Interviewer: The target is a NIPSNAP domain-containing protein from Pantoea: MTFRLDEHLHNRMDKMKQVRIYTLKDSQSAEIYFHKHWPRHRVSLPAFDIYVNDVYLGENCQVIATVTYQEGADIQAINQKYMSSEAFMSDMKGFDMSSILRVDEITIKETLF

The starting binder is an antibody Fv: VH: QVQLQESGPGLVKPSETLSLTCTVSGFSISGYWWHWVRQAPGKGLEWLGVINTARKAFYNTPFTSRLTISVDTSKNQFSLKLSSVTAADTAVYYCARDDSGALDHWGQGTLVTVSS VL: EIVLTQSPDFQSVTPKEKVTITCRASQSVLDYLHWYQQKPDQSPKLLIKHASTLESGIPSRFSGSGSGTDFTLTINSLEAEDAATYYCQQDLRLPDTFGQGTKLEIK

This is the structural model for those sequences.
């Protein structure tokens, strides 16, 4: 019991986690991005070694995604590779990219529970 | 001139797999989303699912365990397989192109009858 | 999933009259609501996209309005060729859904 639990906690601590906060220009843009485009991202991202845990629609025109990367990942390079890909262009088809005002990227230093 | 054409067997036995292909001509399937919609005789339209050429697919909830949509870019085709069919799956099956969420081009439709 | 409820289910109409068909969504779909016409034994045809945008090649007697949960398709001067079944469809929230249809017949 204890040995297996320690291994699982250690393995999860080896992976890199990030909170991504997308601030949109208005609530309609946030709803569109959340409902229309995030399901597409979730299906596409595993091919880039990015794994979506959860996606939330926040109250202040925000879409909040929690993602996981492999240990030692170059997060900026991987996201740039995705954002320059045909998968990204297809995932964002029909969305006005100027609606995304800011992306806050918070790499998680430590998880308490 | 975008043209879509459904093809496949018109008669399928219960418990077997319904298999259809949509052939797209006059336009490349790359860069678009491609839908399957069906209509039981005398009934309304029912959305089945959608795919793109990166093989990203979404399925209507009742069909997630039975439905597979696939794409063959080299043949400019996408396909539908529906397993374990019953008489309730008897319908006209349409393929359609998604242009910004609206289905702007539809195939002629093909009737598939599920009967022993 | 989003339920789209059309009204009426059926309407018998006289040529040259104004016809109004409504579509109500169980939750907001913003303007991700589209209208289709289906004549007997034919495939559906897109009329209106994004609530109010007339598709190329569709007669100007057709118009759409609404946003959120309440939408209307209007035929301002009905022609005999407009006898058909009309469907609304939303594509904001997966899965995509269609209304149950509204059948128009000519008196």
């Amino acid at each position: 019991m204890t040995f297996r639990l320690d291994e699982h906690l250690h393995n999860r601590m080896d992976k890199m986690k990030q909170v991504r906060i997308y601030t949109l220009k208005d609530s309609q843009s946030a709803e569109i991005y959340f409902h229309k485009h995030w399901p597409r991202h979730r299906v596409s991202l595993p091919a880039f070694d990015i794994y979506v845990n959860d996606v939330y629609l926040g109250e202040n025109c925000q879409v909040i995604a929690t993602v996981t990367y492999q240990e030692g990942a170059d997060i900026q390079a991987i996201n740039q590779k995705y954002m320059s890909s045909e998968a990204f262009m297809s995932d964002m088809k029909g969305f006005d990219m100027s609606s995304i005002l800011r992306v806050d990227e918070i790499t998680i230093k430590e998880t308490l529970f | 001139q975008v043209q879509l054409q459904e093809s496949g067997p018109g008669l399928v036995k219960p418990s077997e797999t319904l298999s259809l292909t949509c052939t797209v001509s006059g336009f490349s399937i790359s860069g678009y989303w491609w839908h399957w919609v069906r209509q039981a005789p005398g009934k309304g339209l029912e959305w089945l699912g959608v795919i793109n050429t990166a093989r990203k697919a979404f399925y209507n909830t009742p069909f997630t365990s039975r439905l597979t949509i696939s794409v063959d870019t080299s043949k400019n085709q996408f396909s539908l397989k529906l397993s374990s069919v019953t008489a309730a799956d008897t319908a006209v099956y349409y393929c359609a192109r998604d242009d910004s969420g609206a289905l702007d081009h539809w195939g002629q439709g093909t009737l598939v009858t599920v009967s022993s | 999933e989003i339920v789209l409820t059309q009204s009426p289910d059926f309407q018998s109409v006289t040529p040259k009259e104004k016809v109004t068909i409504t579509c109500r969504a169980s939750q907001s779909v913003l303007d991700y609501l589209h209208w289709y016409q289906q004549k007997p034994d034919q495939s559906p045809k897109l009329l209106i996209k994004h609530a109010s945008t007339l598709e190329s090649g569709i007669p100007s007697r057709f118009s759409g309005s609404g946003s959120g949960t309440d939408f209307t398709l209007t035929i301002n001067s009905l022609e005999a060729e407009d006898a058909a079944t009309y469907y609304c469809q939303q594509d904001l929230r997966l899965p995509d859904t269609f209304g149950q249809g509204t059948k128009l017949e000519i008196k």

Where do they meet?

Designer: On a mostly helical surface. VL covers target Gln28, Glu31, Ile32, His35, Lys36 and Pro39, while VH reaches target Pro39, Arg40, Val43, Ser44, Ser90 and Lys93. Numbering runs sequentially along each chain and follows no antibody scheme. The complexes are computer models, and every outcome is predicted from them rather than measured.

Interviewer: Take VL D91L, in CDR-L3. The aspartate holds target Lys36 through a salt bridge and a backbone hydrogen bond. What does leucine do?

Designer: It ranks far worse than the start, and the model cannot place the antibody reliably. Leucine has no charge to offer the lysine, so the swap probably removes an anchor.

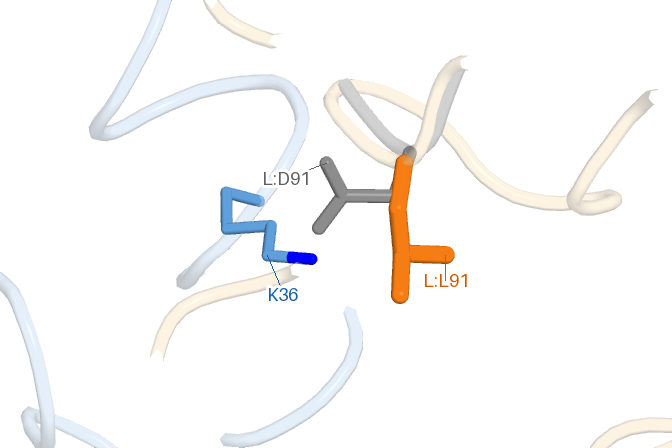
VL D91L overlaid on the earlier pose beside target Lys36, with the old side chain gray, the new one orange and target residues blue. In every panel, a dashed line is a polar contact in that particular model; the text counts only contacts that most of the models share.

Interviewer: What about VH W33L/K56W? Trp33 in CDR-H1 rests on target Arg40, and Lys56 in CDR-H2 on target Val43 and Ser44.

Designer: The pair ranks about level, so the start remains the current lead. VH Leu33 only grazes Arg40. VH Trp56 covers target Pro39, Arg40 and Val43 and hydrogen-bonds to the Pro39 backbone, while VH Phe58 loses those same partners. A gain may be offsetting a loss, but the swaps cannot be separated.

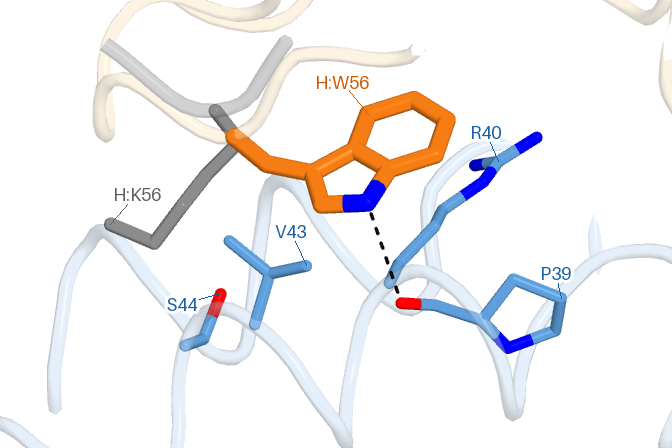
VH K56W with target Pro39, Arg40, Val43 and Ser44.

Interviewer: VL L30D/L94V changes a CDR-L1 leucine lying against target Gln28, Glu31 and Ile32, and a CDR-L3 leucine against target Pro39. How does it fare?

Designer: It comes out far behind, with no dependable binding geometry. An aspartate beside target Glu31 could be repelled, and valine might fall short of Pro39. Either or both may be responsible.

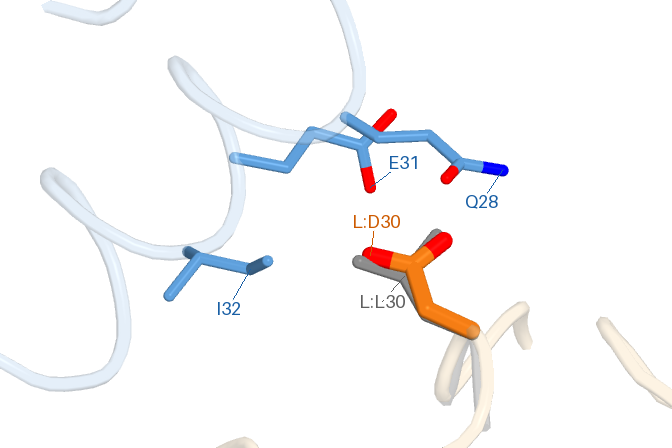
VL L30D overlaid on the earlier pose, with target Gln28, Glu31 and Ile32.

Interviewer: And VL D91L/R93G? Besides the aspartate paired with target Lys36, that replaces an arginine that leans on target His35 and hydrogen-bonds to it.

Designer: This design ranks far lower, and its placement is uncertain. VL D91L is already very damaging in the prediction by itself, so we learn little about the glycine.

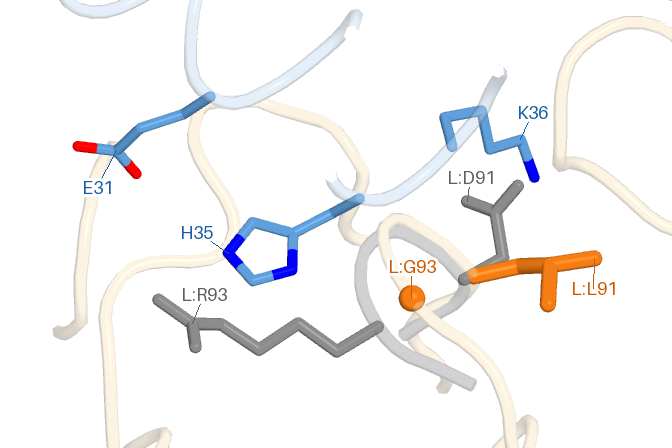
VL D91L/R93G overlaid on the earlier pose, with target Glu31, His35 and Lys36.

Interviewer: VH W33Y exchanges the aromatic ring on target Arg40 for another. What happens?

Designer: The swap is predicted to be severely damaging, and no trustworthy complex emerges. Tryptophan's broader ring may cover the arginine in a way tyrosine cannot. Still, leucine is tolerated here alongside VH K56W, so the need for tryptophan may depend on its surroundings.

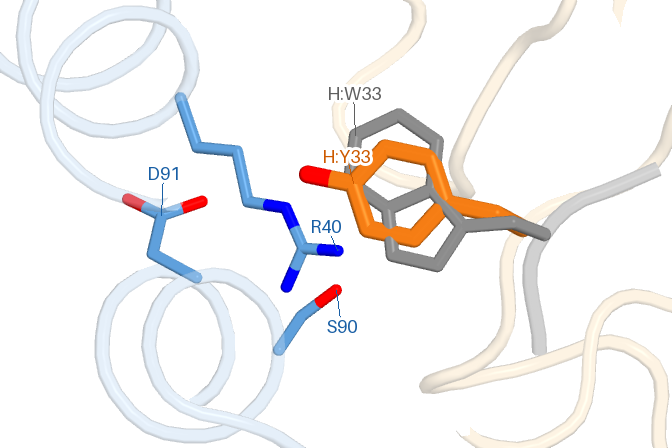
VH W33Y with target Arg40, Ser90 and Asp91.

Interviewer: Consider VH G31Y together with VL Y32W. The CDR-H1 glycine makes a backbone hydrogen bond to target Lys93, and the CDR-L1 tyrosine touches target Ile32.

Designer: That falls far behind the current lead, leaving no reliable pose to inspect. Both swaps add bulk, so crowding is plausible, but I cannot assign it to either one.

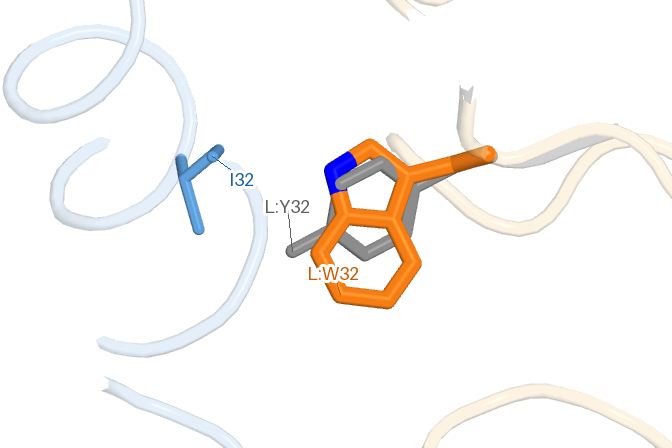
VL Y32W overlaid on the earlier pose, with target Ile32.

Interviewer: How about VH S30K/G101D? Ser30 in CDR-H1 has no consistent contact, and Gly101 in CDR-H3 just brushes target Lys36.

Designer: It comes out ahead and becomes the current lead, so both swaps carry forward. VH Lys30 skims target Glu86, VH Asp101 finds no regular partner, and VH Ser100 now meets target Lys93. The new charges may complement target Glu86 and Lys36 from a distance, but these sparse contacts do not establish a cause.

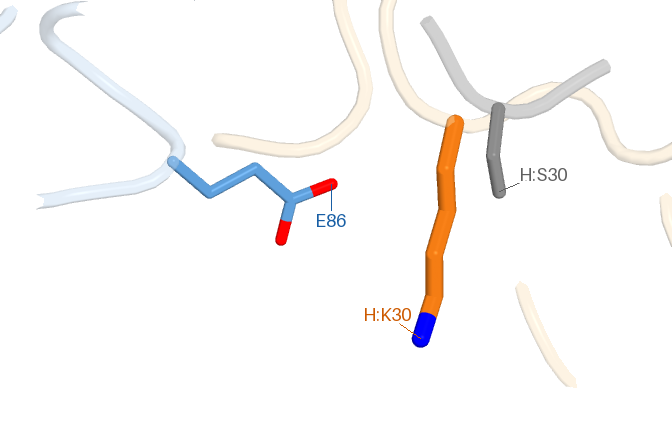
VH S30K with target Glu86.

Interviewer: In this lead, VL Tyr32 touches both Ile32 and Lys36 of the target. What does VL Y32L do?

Designer: It is predicted to be tolerated, ranking about the same, and the tyrosine stays. Leucine keeps only the Ile32 contact. VL Asp91 loses its backbone hydrogen bond to Lys36, while VH Trp33 gains a bond to the backbone of target Ser90. Covering the isoleucine may be this position's main job.

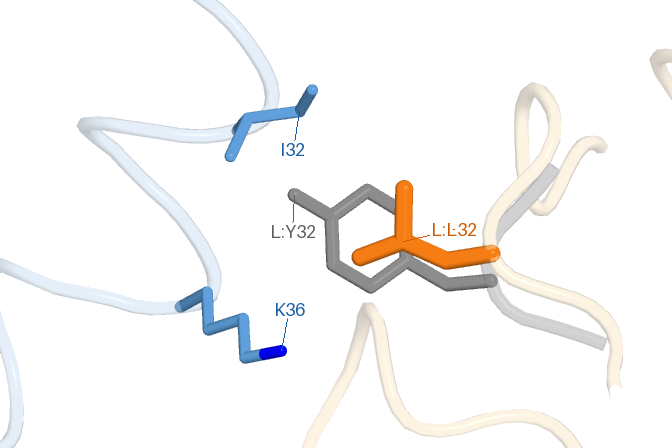
VL Y32L with target Ile32 and Lys36.

Interviewer: VH Phe58, in CDR-H2, sits against target Pro39 and Val43. What comes of VH F58L?

Designer: The design ranks higher and takes over as the current lead. Leucine keeps both contacts, VH Trp33 hydrogen-bonds to the target Ser90 backbone, and VL Leu30 lets go of target Glu31. Perhaps a smaller hydrophobic side chain lets neighboring residues settle more comfortably.

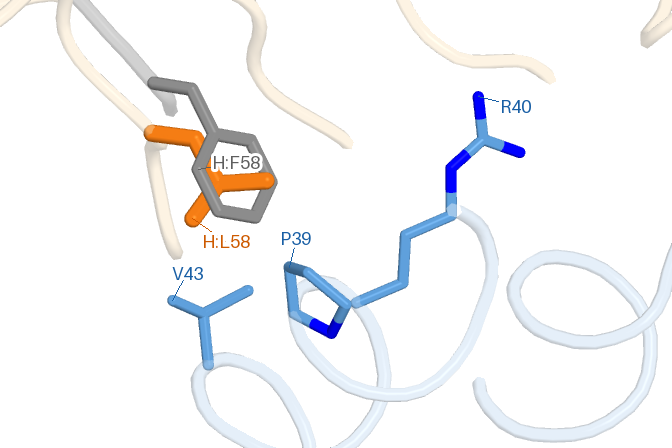
VH F58L with target Pro39, Arg40 and Val43.

Interviewer: And VL L92Y, where the CDR-L3 leucine nestles against target Ile32 and His35?

Designer: It ranks far worse. Tyrosine reaches the same residues, but the antibody shifts. VH Ala54 gains contact with target Ser44, and VH Asp99 a backbone hydrogen bond to target Lys93. Meanwhile, VH Trp33 loses its bond to target Ser90, and VL Tyr32 leaves target Ile32. The ring seems too large to fit without disturbing the rest.

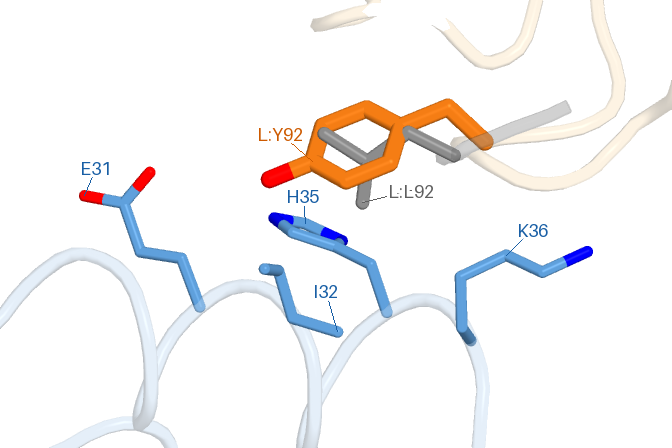
VL L92Y with target Glu31, Ile32, His35 and Lys36.

Interviewer: VH Asp98, in CDR-H3, forms a salt bridge with target Arg40. Where does VH D98K land?

Designer: Far behind in the prediction. The bridge is gone, and the new lysine lies near target Lys36. Although VL Leu92 picks up contact with Lys36, repulsion in this positively charged stretch probably dominates.

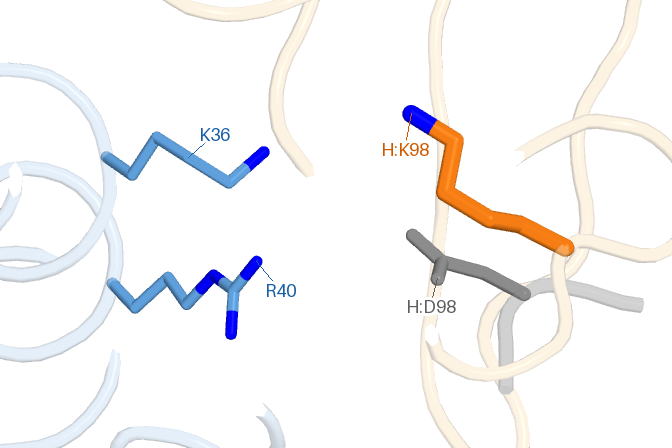
VH D98K with target Lys36 and Arg40.

Interviewer: VL R93Q replaces the arginine that lies against target His35 and hydrogen-bonds to it. How does glutamine compare?

Designer: It ranks lower. Glutamine still touches the histidine, without the hydrogen bond. Arginine's length and positive charge also disappear, so the bond need not be the cause.

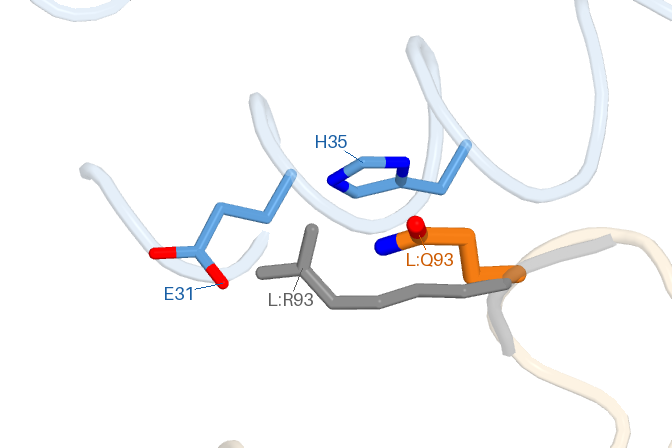
VL R93Q with target Glu31 and His35.

Interviewer: What if that same arginine on target His35 becomes asparagine, VL R93N?

Designer: That ranks far lower than the current lead. Yet asparagine keeps both the contact and the hydrogen bond, and VH Ser100 adds a bond to the backbone of target Lys93. The contacts do not explain the drop. Both amides suggest that arginine's reach or charge matters.

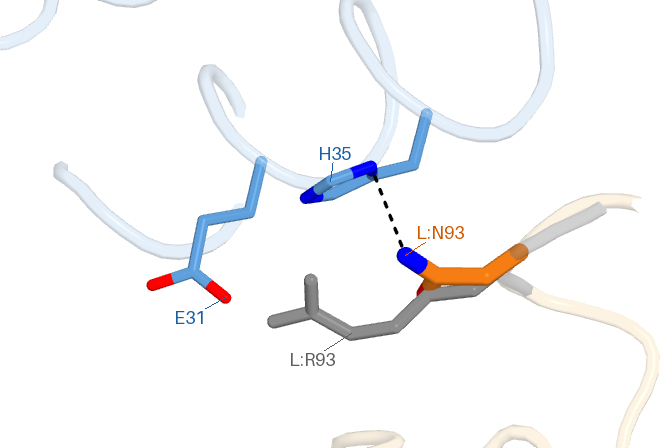
VL R93N with target Glu31 and His35.

Interviewer: VL Leu30 now lies against target Gln28 and Ile32. What about VL L30E?

Designer: The prediction puts it far behind. The antibody moves, and glutamate makes only glancing contact with target Gln28, Glu31 and Ile32. It likely gives up hydrophobic packing while bringing a negative charge toward Glu31, which also fits the design containing VL L30D.

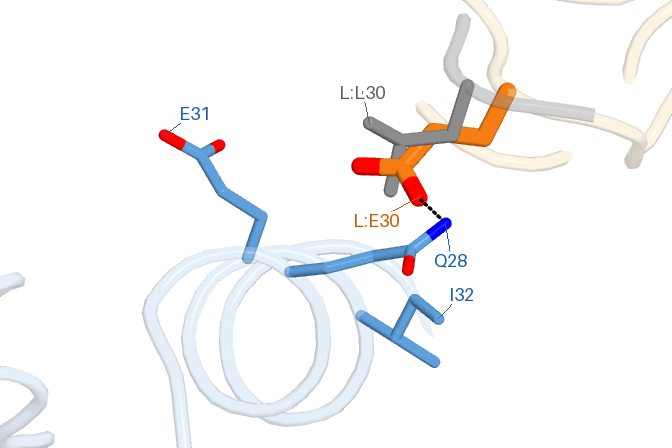
VL L30E with target Gln28, Glu31 and Ile32.

Interviewer: VL Y32D puts an aspartate where tyrosine meets target Ile32 and Lys36. How does that rank?

Designer: Much worse. Aspartate forms a salt bridge with Lys36 but leaves Ile32, and VL Asp91 loses its backbone hydrogen bond. The tolerated leucine loses that bond too, so the missing hydrophobic cover is the likelier problem.

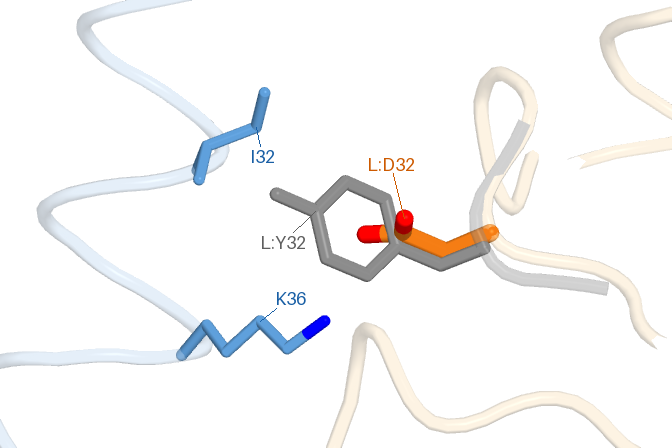
VL Y32D with target Ile32 and Lys36.

Interviewer: In the current lead, VH Lys56 contacts target Val43. What does VH K56F do?

Designer: It is predicted to be strongly advantageous, and this design becomes the current lead. Phenylalanine spreads across target Val43, Ser44, Ala47 and Ala87. VH Gly31 gains a backbone hydrogen bond to target Lys93, VH Asn52 meets target Ser90, and VH Thr53 hydrogen-bonds to target Glu86. VH Leu58 loses target Pro39, and VH Asp98 its bridge to target Arg40. A ring probably suits this largely nonpolar patch much better than a charged chain.

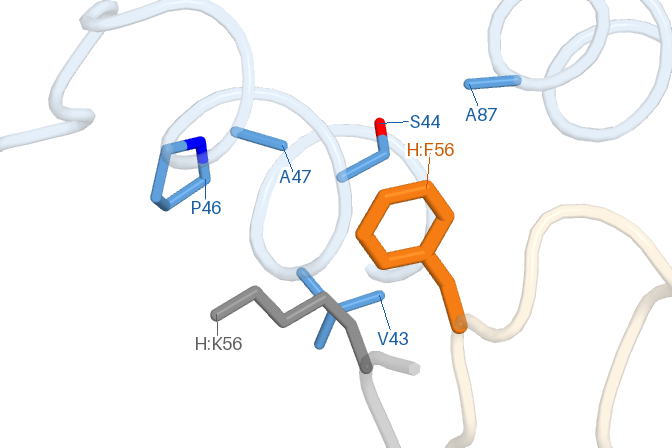
VH K56F with target Val43, Ser44, Pro46, Ala47 and Ala87.

Interviewer: And VH F56G, replacing that ring on target Val43, Ser44, Ala47 and Ala87?

Designer: It comes out behind. Glycine scarcely reaches Val43, and VH Gly31, Asn52 and Ala54 lose contacts. VH Lys30, Trp33 and Leu58 gain others, apparently too little to make up for uncovering the patch.

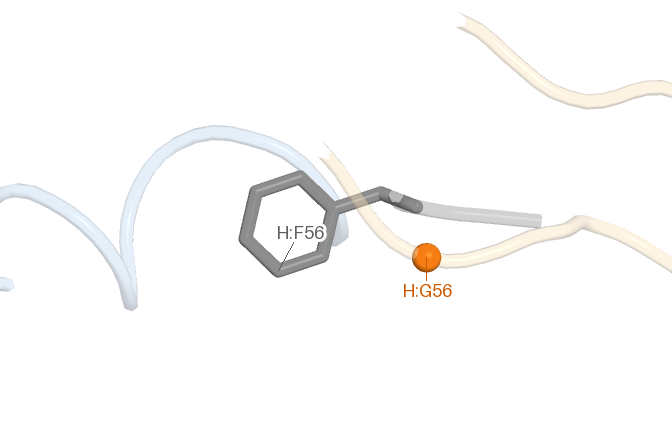
VH F56G with the old binder overlaid on the new pose and no target residue near enough to draw.

Interviewer: Which design ranks best overall?

Designer: The one with VH S30K/K56F/F58L/G101D and an unchanged VL. It ranks far above the start, and its interface is modeled with confidence. Its sequence is: VH: QVQLQESGPGLVKPSETLSLTCTVSGFSIKGYWWHWVRQAPGKGLEWLGVINTARFALYNTPFTSRLTISVDTSKNQFSLKLSSVTAADTAVYYCARDDSDALDHWGQGTLVTVSS VL: EIVLTQSPDFQSVTPKEKVTITCRASQSVLDYLHWYQQKPDQSPKLLIKHASTLESGIPSRFSGSGSGTDFTLTINSLEAEDAATYYCQQDLRLPDTFGQGTKLEIK

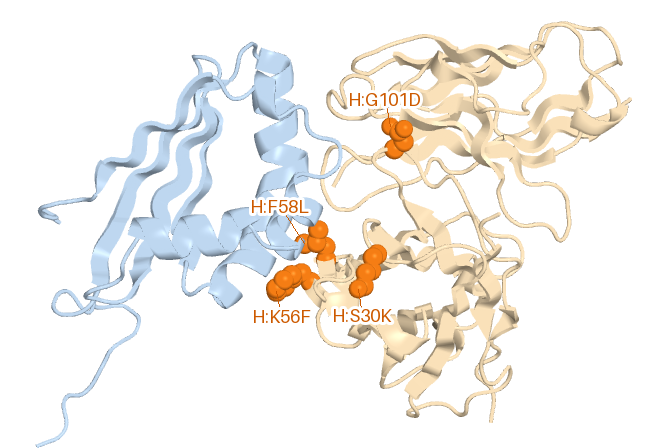
The whole final complex, with the target pale blue, the binder pale orange and the side chains of VH S30K/K56F/F58L/G101D as orange spheres.

Interviewer: So what does this target want from a binder?

Designer: In VH, the predictions favor phenylalanine at 56, over target Val43, Ser44, Ala47 and Ala87, with leucine at 58 and tryptophan at 33 against target Arg40 and Ser90. Polar contacts border these: VH Thr53 with target Glu86, and VH Gly31 and Asp99 with target Lys93. VH Lys30 and Asp101 are supported only as a pair.

In VL, they favor hydrophobic side chains around target Ile32, meaning leucine at 30 and 92, and tyrosine or leucine at 32. They also favor keeping VL Asp91 for target Lys36 and VL Arg93 beside target His35. VL Leu94 covers target Pro39, though no design isolates its role.

They argue against acids at VL 30 or 32, leucine at VL 91, a bulky ring at VL 92, shorter amides at VL 93, tyrosine at VH 33 and positive charge at VH 98. Where the target is nonpolar, they favor a well-fitting hydrophobic side chain, even over a new salt bridge.